A protein surface that mixes aromatic and aliphatic side chains with charged ones poses a chemical problem: a binder must cover the nonpolar groups without stranding the charges away from water. Such a surface occurs on a largely helical site of an integrase zinc-binding domain-containing protein from Phytophthora cactorum, the target here. The sequence used may represent a single domain.

Target: MAYRNDESLASLVRFLTAGKEAKSEWLSPRQRSRLHRYEWQDGLLYYRVEPHEPLRVVVPNDEDLKFDILQEAHDAPSSGHLGREKTFLSVSQAFWWTHMYKWVTLYVKTCETCQR

The starting design is a minibinder of 74 residues: QSISEAFPDTEEGRAKAERGLRYLEIGLEVLREDPDFDPKIIIFPYRKRGFTDREIAAIVADSPRLAEALRELQ

Here is the predicted structure of the unmutated complex.
């Protein structure tokens, strides 16, 4: 399971896949209050920011994967080393993970190409 | 180990150390603005940008939260 390396996400997936056997004690109070934002479909966890907006893929706790997503959104020739805000908007159209804005900030501000 | 010992004694090594110190300023600002932010995430840009753990350790040596974060990642 792609989410097993993050206990918080693993607990959420366990709850969403357990059907009638699901127990609220498996989740933190914060997870329970936000449970309506998550969906499990075809082996992937999805997140919705607002009820009518497109679902975003929840990225598992895998630093290399997050790097690959940020690199494609920022460094790729078609992207042109966009600034922090545009890079964030690009990534956030399809993906979600905790502290994503700060990840984008750190990635963009440490990009040497953008220093020129 | 000190910064001068951890980085190659070349123009390229000195430039790399300077970049590492700039990344440190960025990371410390993030931590000041959000004290609950996970300091391990601050280490991530160093590794992506080709810093070795020895180099990172020298840069963050005087920053207890970052030094501990690096140890937790090893």
């Amino acid at each position: 399971m792609a989410y097993r390396n993050d206990e918080s996400l693993a607990s959420l997936v366990r709850f969403l896949t357990a059907g009638k056997e699901a127990k609220s004690e498996w989740l933190s109070p914060r997870q329970r209050s936000r449970l309506h934002r998550y969906e499990w479909q075809d082996g992937l966890l999805y997140y919705r920011v607002e009820p009518h907006e497109p679902l975003r893929v929840v990225v598992p706790n895998d630093e290399d994967l997050k790097f690959d997503i940020l690199q494609e959104a920022h460094d790729a020739p078609s992207s042109g080393h966009l600034g922090r805000e545009k890079t964030f908007l690009s990534v956030s159209q399809a993906f979600w993970w905790t502290h994503m804005y700060k990840w984008v900030t750190l990635y963009v501000k440490t990009c040497e190409t953008c220093q020129r | 180990q000190s910064i001068s010992e951890a980085f190659p004694d070349t123009e390229e090594g000195r430039a790399k150390a300077e970049r590492g110190l700039r990344y440190l300023e960025i990371g410390l600002e993030v931590l000041r603005e959000d004290p609950d932010f996970d300091p391990k995430i601050i280490i991530f840009p160093y590794r992506k940008r080709g810093f070795t753990d020895r180099e990172i350790a020298a840069i963050v040596a005087d920053s207890p939260r970052l030094a501990e974060a690096l140890r937790e990642l090893q």

All structures and binding effects described here come from computation, and none has been measured. Each mutant is built from the working design, the best binder so far, and compared with it.

The first mutant combines I26A and D34E. In binder helix 1, Ile26 rests against target Lys109, while Asp34, in the following loop, forms a salt bridge with target Lys102. The pair is predicted to boost binding. Ala26 still touches Lys109, and Glu34 lies against the target's His99 and Lys102. Salt bridges rearrange: binder Glu33 takes over Lys102, Glu29 pairs with Lys109, and Arg19 replaces Arg22 at target Glu112. This network may explain the gain, though neither mutation can be credited alone. Both are carried forward.

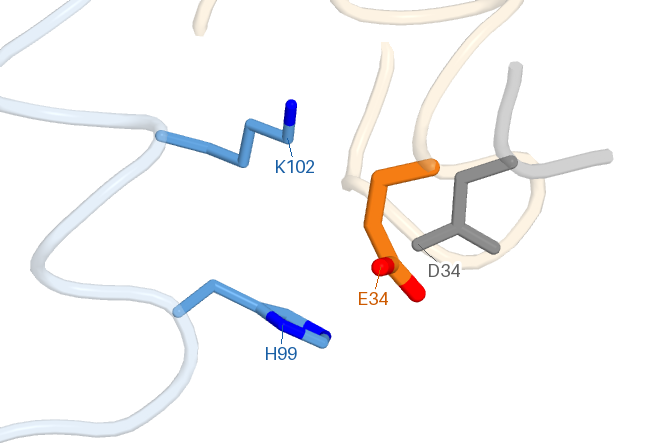
D34E beside target His99 and Lys102, with the old side chain gray, the new one orange and target residues blue. Dashes in these pictures mark polar contacts in a single prediction; the text follows the consensus of the predictions, so the two can differ.

Next come Y23I and P45F. Tyr23, in helix 1, hydrogen-bonds to target Glu112 and the Thr110 backbone; Pro45, in helix 2, touches target Phe67, Leu106 and Thr110. The mutant greatly improves predicted binding. Ile23 keeps only packing against Thr110, while Phe45 nestles among the target's Phe67, Trp103, Leu106 and Tyr107. Binder Val30 and Phe37 also reach Leu106. Fuller burial of this nonpolar patch is the likely reason, although the mutations are not separated. Both join the working design.

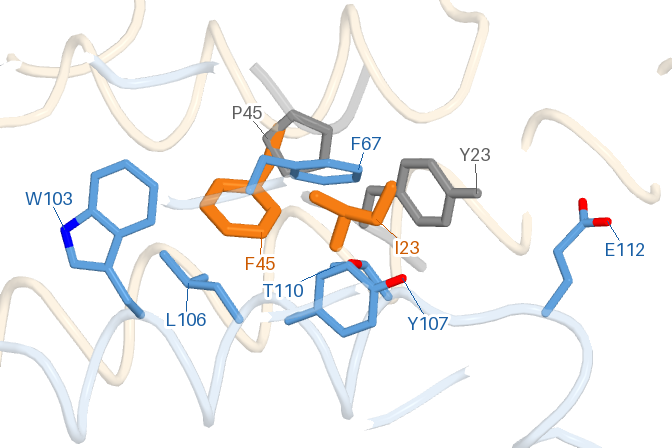
P45F and Y23I with target Phe67, Trp103, Leu106, Tyr107, Thr110 and Glu112.

F37N and F44D replace two aromatic rings. Phe37, in the loop, covers target His99, Lys102, Trp103 and Leu106; Phe44, in helix 2, meets target Glu63, Asp64, Phe67 and Trp103. Predicted affinity falls sharply, and no reliable complex emerges. Small polar groups probably cannot cover this surface, and Asp44 would face acidic neighbors. The mutant is discarded.

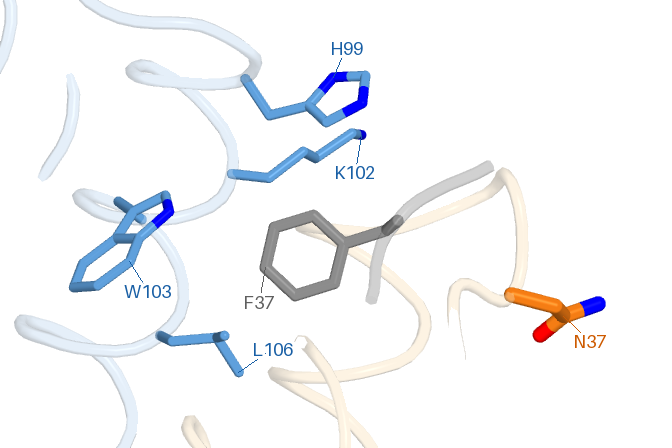
F37N laid onto the working design's pose, near target His99, Lys102, Trp103 and Leu106.

E34P and F45M alter the loop residue touching target His99 and Lys102 and the ring seated in the nonpolar patch. The computed result is a large loss of binding, with no dependable placement of the binder. Proline may distort the loop, and flexible methionine may fill the patch less well than a ring. Either could be responsible, and neither is kept.

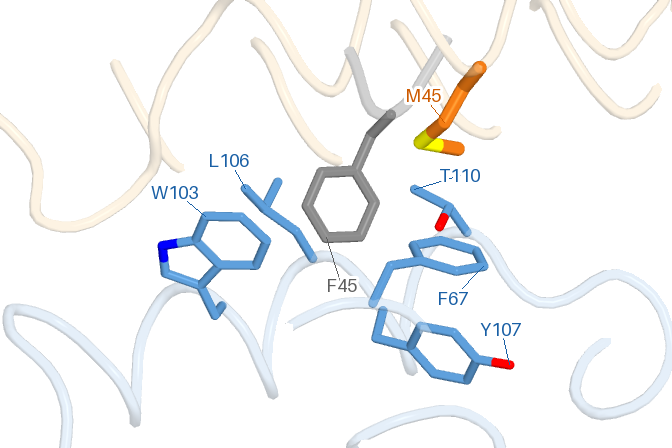
F45M laid onto the working design's pose, among target Phe67, Trp103, Leu106, Tyr107 and Thr110.

K48Y and R49H lie in helix 2. Lys48 pairs with target Asp64 and touches Phe67, while Arg49 hydrogen-bonds to target Thr110 and the backbone of both Tyr107 and Thr110. The change appears neutral for predicted binding. Tyr48 contacts Phe67 and hydrogen-bonds to Tyr107, and His49 keeps a hydrogen bond to Thr110. Neither positive charge seems essential. The working design stands.

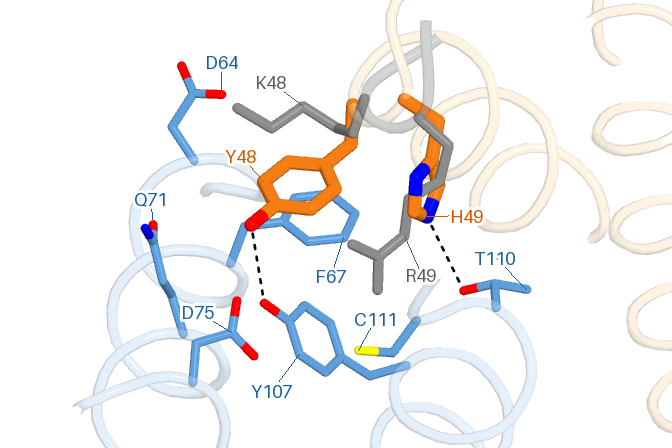
R49H and K48Y near target Asp64, Phe67, Tyr107 and Thr110.

A6V changes a loop residue with no steady target contact, and R49W replaces the arginine bonded to target Tyr107 and Thr110. Together they do essentially nothing to modelled binding. Val6 makes no steady contact either. Trp49 spreads across target Phe67, Tyr107, Thr110 and Cys111 and hydrogen-bonds to Thr110, perhaps just offsetting the arginine's lost backbone bonds. Neither is adopted.

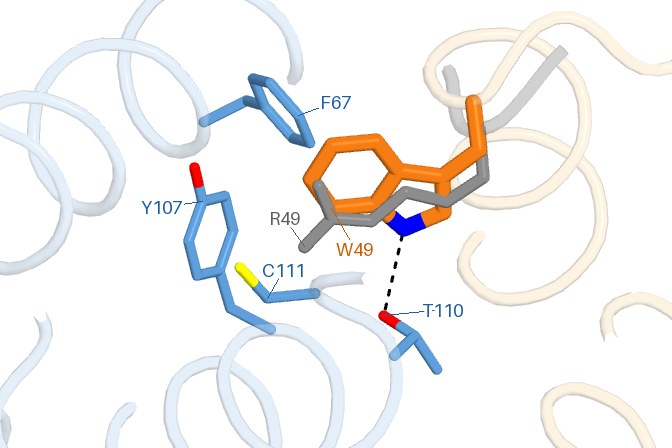
R49W with target Phe67, Tyr107, Thr110 and Cys111.

V30Y and E33W enlarge two helix 1 residues: Val30, which touches target Lys102 and Leu106, and Glu33, the salt-bridge partner of Lys102. Expected affinity is greatly reduced. Tyr30 meets target Lys102 and Thr105 but leaves Leu106, and Trp33 finds no steady partner. Binder Glu34 picks up the salt bridge, yet Phe37 loses target His99 and Trp103. The added bulk may dislodge the loop, and the mutant is dropped.

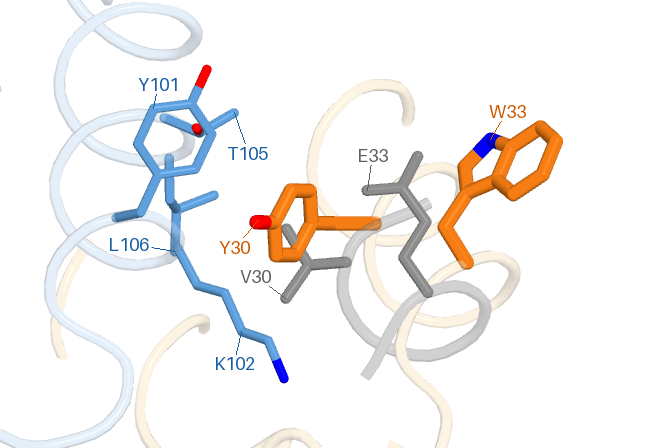
V30Y and E33W near target Tyr101, Lys102, Thr105 and Leu106.

R19K alters the helix 1 arginine paired with target Glu112, and E34L replaces the glutamate against target His99 and Lys102. The prediction is a large loss of binding. The binder docks differently, with Lys19 at target Met1 and Ala2, and Leu34 at target Pro54 and Gln93. These contacts do not explain why the original site is abandoned. The working design is retained.

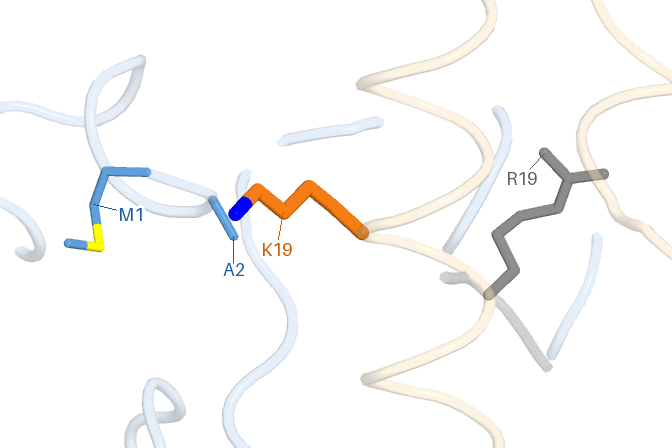
R19K near target Met1 and Ala2, with the old binder laid onto the new pose.

F37T and F45Y change two rings that both touch target Trp103 and Leu106. The pair is predicted to compromise binding severely, and no credible complex forms. Threonine offers much less nonpolar surface, as asparagine did, and tyrosine may force a hydroxyl into a water-poor space. Their separate costs are unknown, and both are rejected.

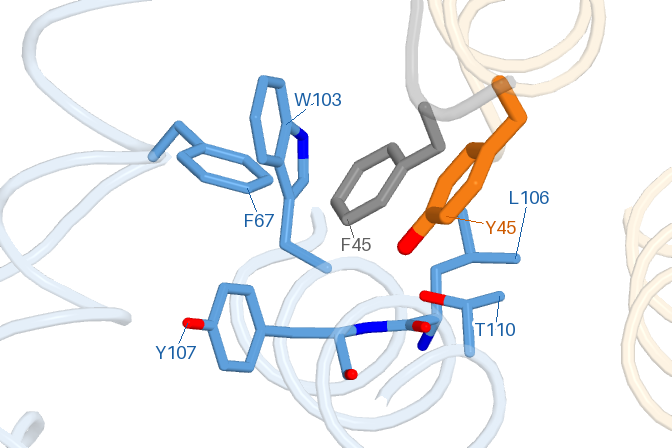
F45Y laid onto the working design's pose, among target Phe67, Trp103, Leu106, Tyr107 and Thr110.

E29S and E34Y remove two acids: Glu29, paired with target Lys109, and Glu34, beside target His99 and Lys102. This mutant greatly reduces computed binding. Ser29 only grazes Lys109, Tyr34 touches Lys102 alone, and binder Glu33 loses its salt bridge. Less negative charge facing the target's lysines is a plausible cause. Neither mutation is kept.

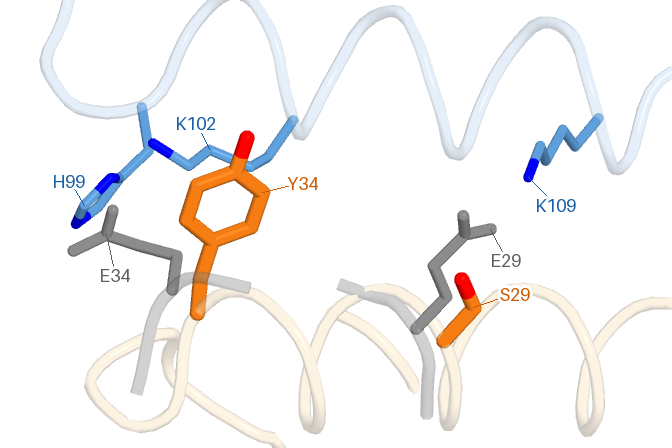
E34Y and E29S with target His99, Lys102 and Lys109.

E29D and R49K preserve charge at the positions facing target Lys109 and target Tyr107 and Thr110, respectively. Predicted affinity is about unchanged. Asp29 maintains the salt bridge, and Lys49 still bonds to the Thr110 backbone, which apparently suffices. The working design stays as it is.

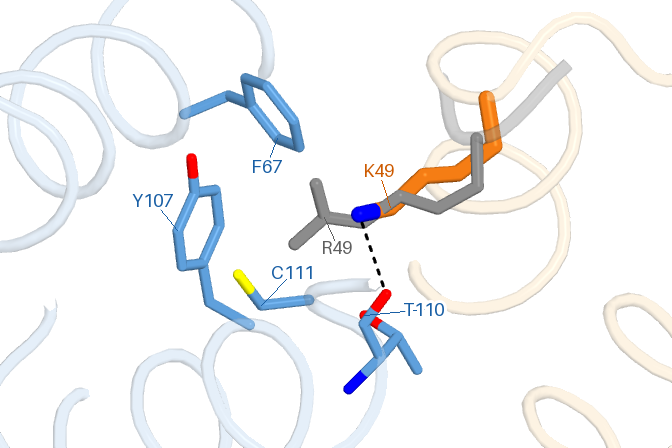
R49K with target Phe67, Tyr107, Thr110 and Cys111.

R19W replaces the partner of target Glu112, while E34L again removes the acid beside target His99 and Lys102. The modelled effect on binding is a heavy loss. The binder relocates, placing Trp19 against target Ala2, Pro60, Asp62 and Leu65, and Leu34 against Pro54 and Gln93. Both relocated mutants carry E34L, but both also lack Arg19, so the cause remains unresolved. This one too is discarded.

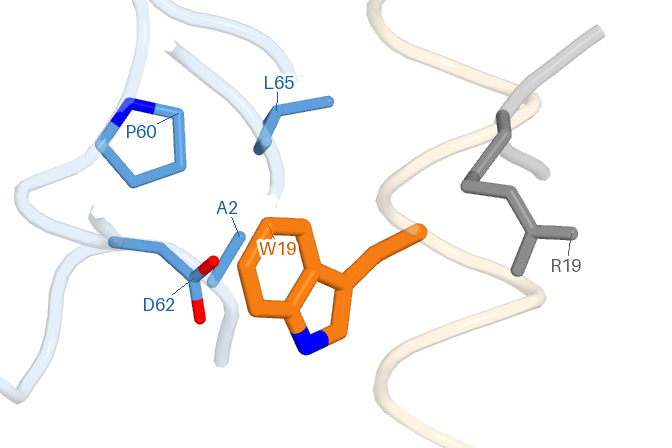
R19W near target Ala2, Pro60, Asp62 and Leu65, with the old binder laid onto the new pose.

E29D is now paired with R49W, changing the partners of target Lys109 and of target Tyr107 and Thr110. The combination appears neutral in the binding prediction. Trp49 repeats its broad packing, while Asp29 scarcely reaches Lys109, suggesting that this salt bridge is dispensable. Nothing is carried forward.

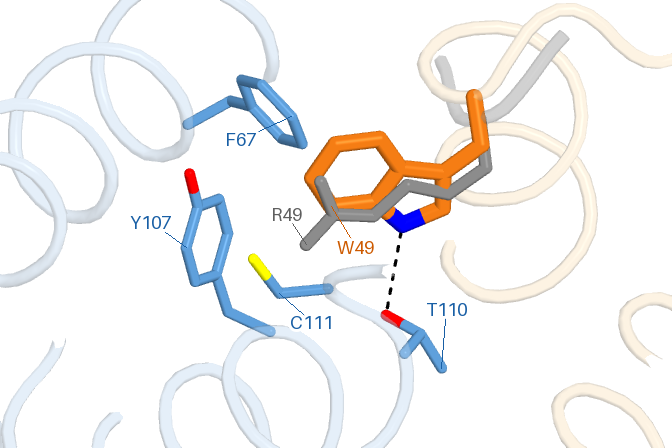
R49W from the E29D/R49W mutant, with target Phe67, Tyr107, Thr110 and Cys111.

I23V shortens the side chain on target Thr110, and K48E reverses the charge paired with target Asp64. Predicted binding hardly moves. Val23 still touches Thr110, and Glu48 still touches target Phe67, despite lying near the like charge of Asp64. Water may screen that repulsion. The working design is unchanged.

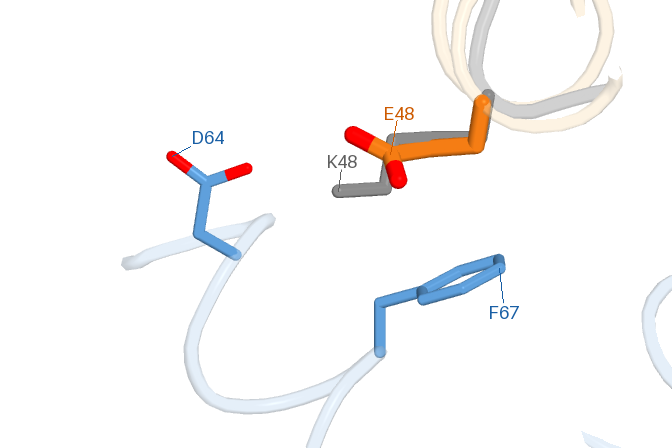
K48E beside target Asp64 and Phe67.

A26Y enlarges the residue against target Lys109, and I42T alters a helix 2 residue that just brushes target Leu106. Computed affinity stays about the same. Tyr26 lies against Lys109, which loses its salt bridge to binder Glu29, and Thr42 remains marginal. Position 26 seems to have room for a ring. Neither mutation is adopted.

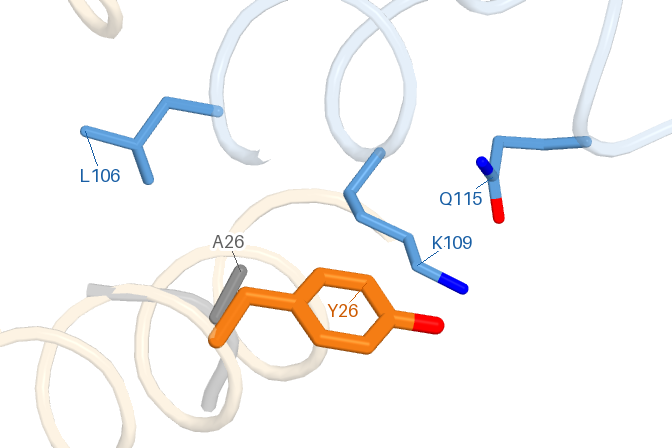
A26Y near target Leu106, Lys109 and Gln115.

A26H and V30L change the helix 1 residues touching target Lys109 and target Lys102 and Leu106, respectively. The binding prediction is essentially no change, so the working design stands. His26 touches Lys109, and binder Glu29 again loses its salt bridge without evident cost. Unlike tyrosine, Leu30 keeps contact with Leu106, which may be why it is tolerated.

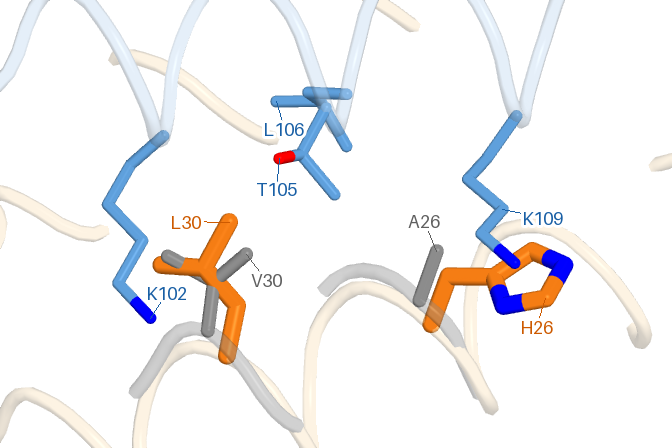
V30L and A26H with target Lys102, Thr105, Leu106 and Lys109.

A17M changes a helix 1 residue without steady target contact, and R49W again replaces the arginine on target Tyr107 and Thr110. The pair is predicted to be neutral for binding and is not kept. Met17 finds no steady partner, and Trp49 packs as before. Binder Arg19 gains a hydrogen bond to the Thr110 backbone, as in the other Trp49 mutants, yet the extra contacts bring no apparent net benefit.

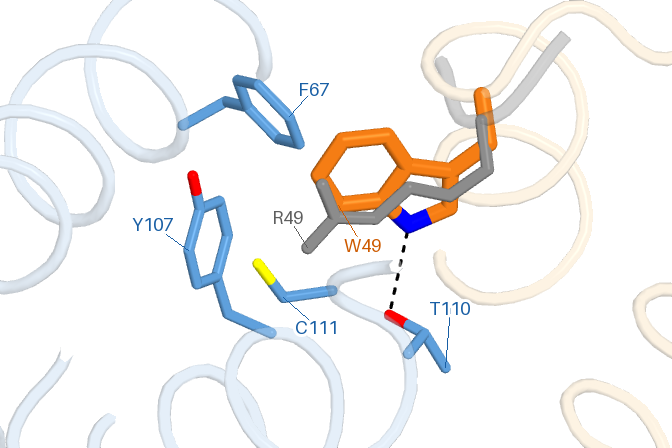
R49W from the A17M/R49W mutant, with target Phe67, Tyr107, Thr110 and Cys111.

The best design overall therefore carries Y23I, I26A, D34E and P45F. Its interface is modelled with confidence, and it is predicted to bind far better than the starting design.

Final design: QSISEAFPDTEEGRAKAERGLRILEAGLEVLREEPDFDPKIIIFFYRKRGFTDREIAAIVADSPRLAEALRELQ

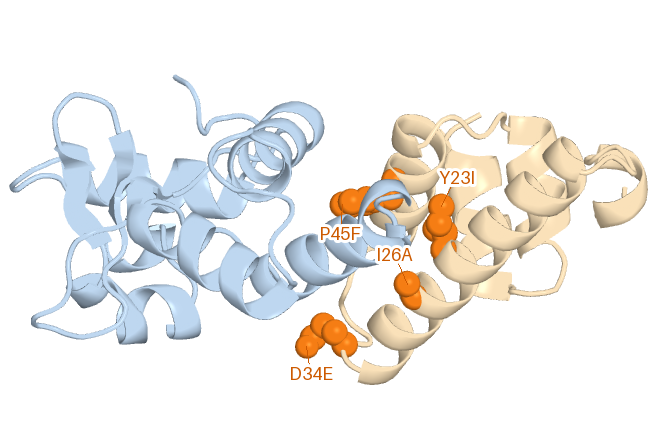
The final complex, with the target pale blue, the binder pale orange and side chains that differ from the start as orange spheres.

The predictions favor a nonpolar center bordered by suitable charges. Binder Phe37, Phe44 and Phe45 cover the target's Phe67, Trp103, Leu106 and Tyr107, supported by Ile41 and aliphatic side chains at positions 23 and 30. Around them, the favored arrangement places Glu33 and Glu34 near target Lys102 and Arg19 opposite target Glu112. Binder positions 26, 29, 42, 48 and 49 accept some variation without predicted gain.

The changes to avoid are polar or flexible replacements for the central phenylalanines, bulky aromatics at positions 30 and 33 together, and loss of Glu34 or Arg19. Because mutations came in pairs, these cautions apply most firmly to the combinations tried. Above all, the predictions favor keeping the target's nonpolar patch well covered.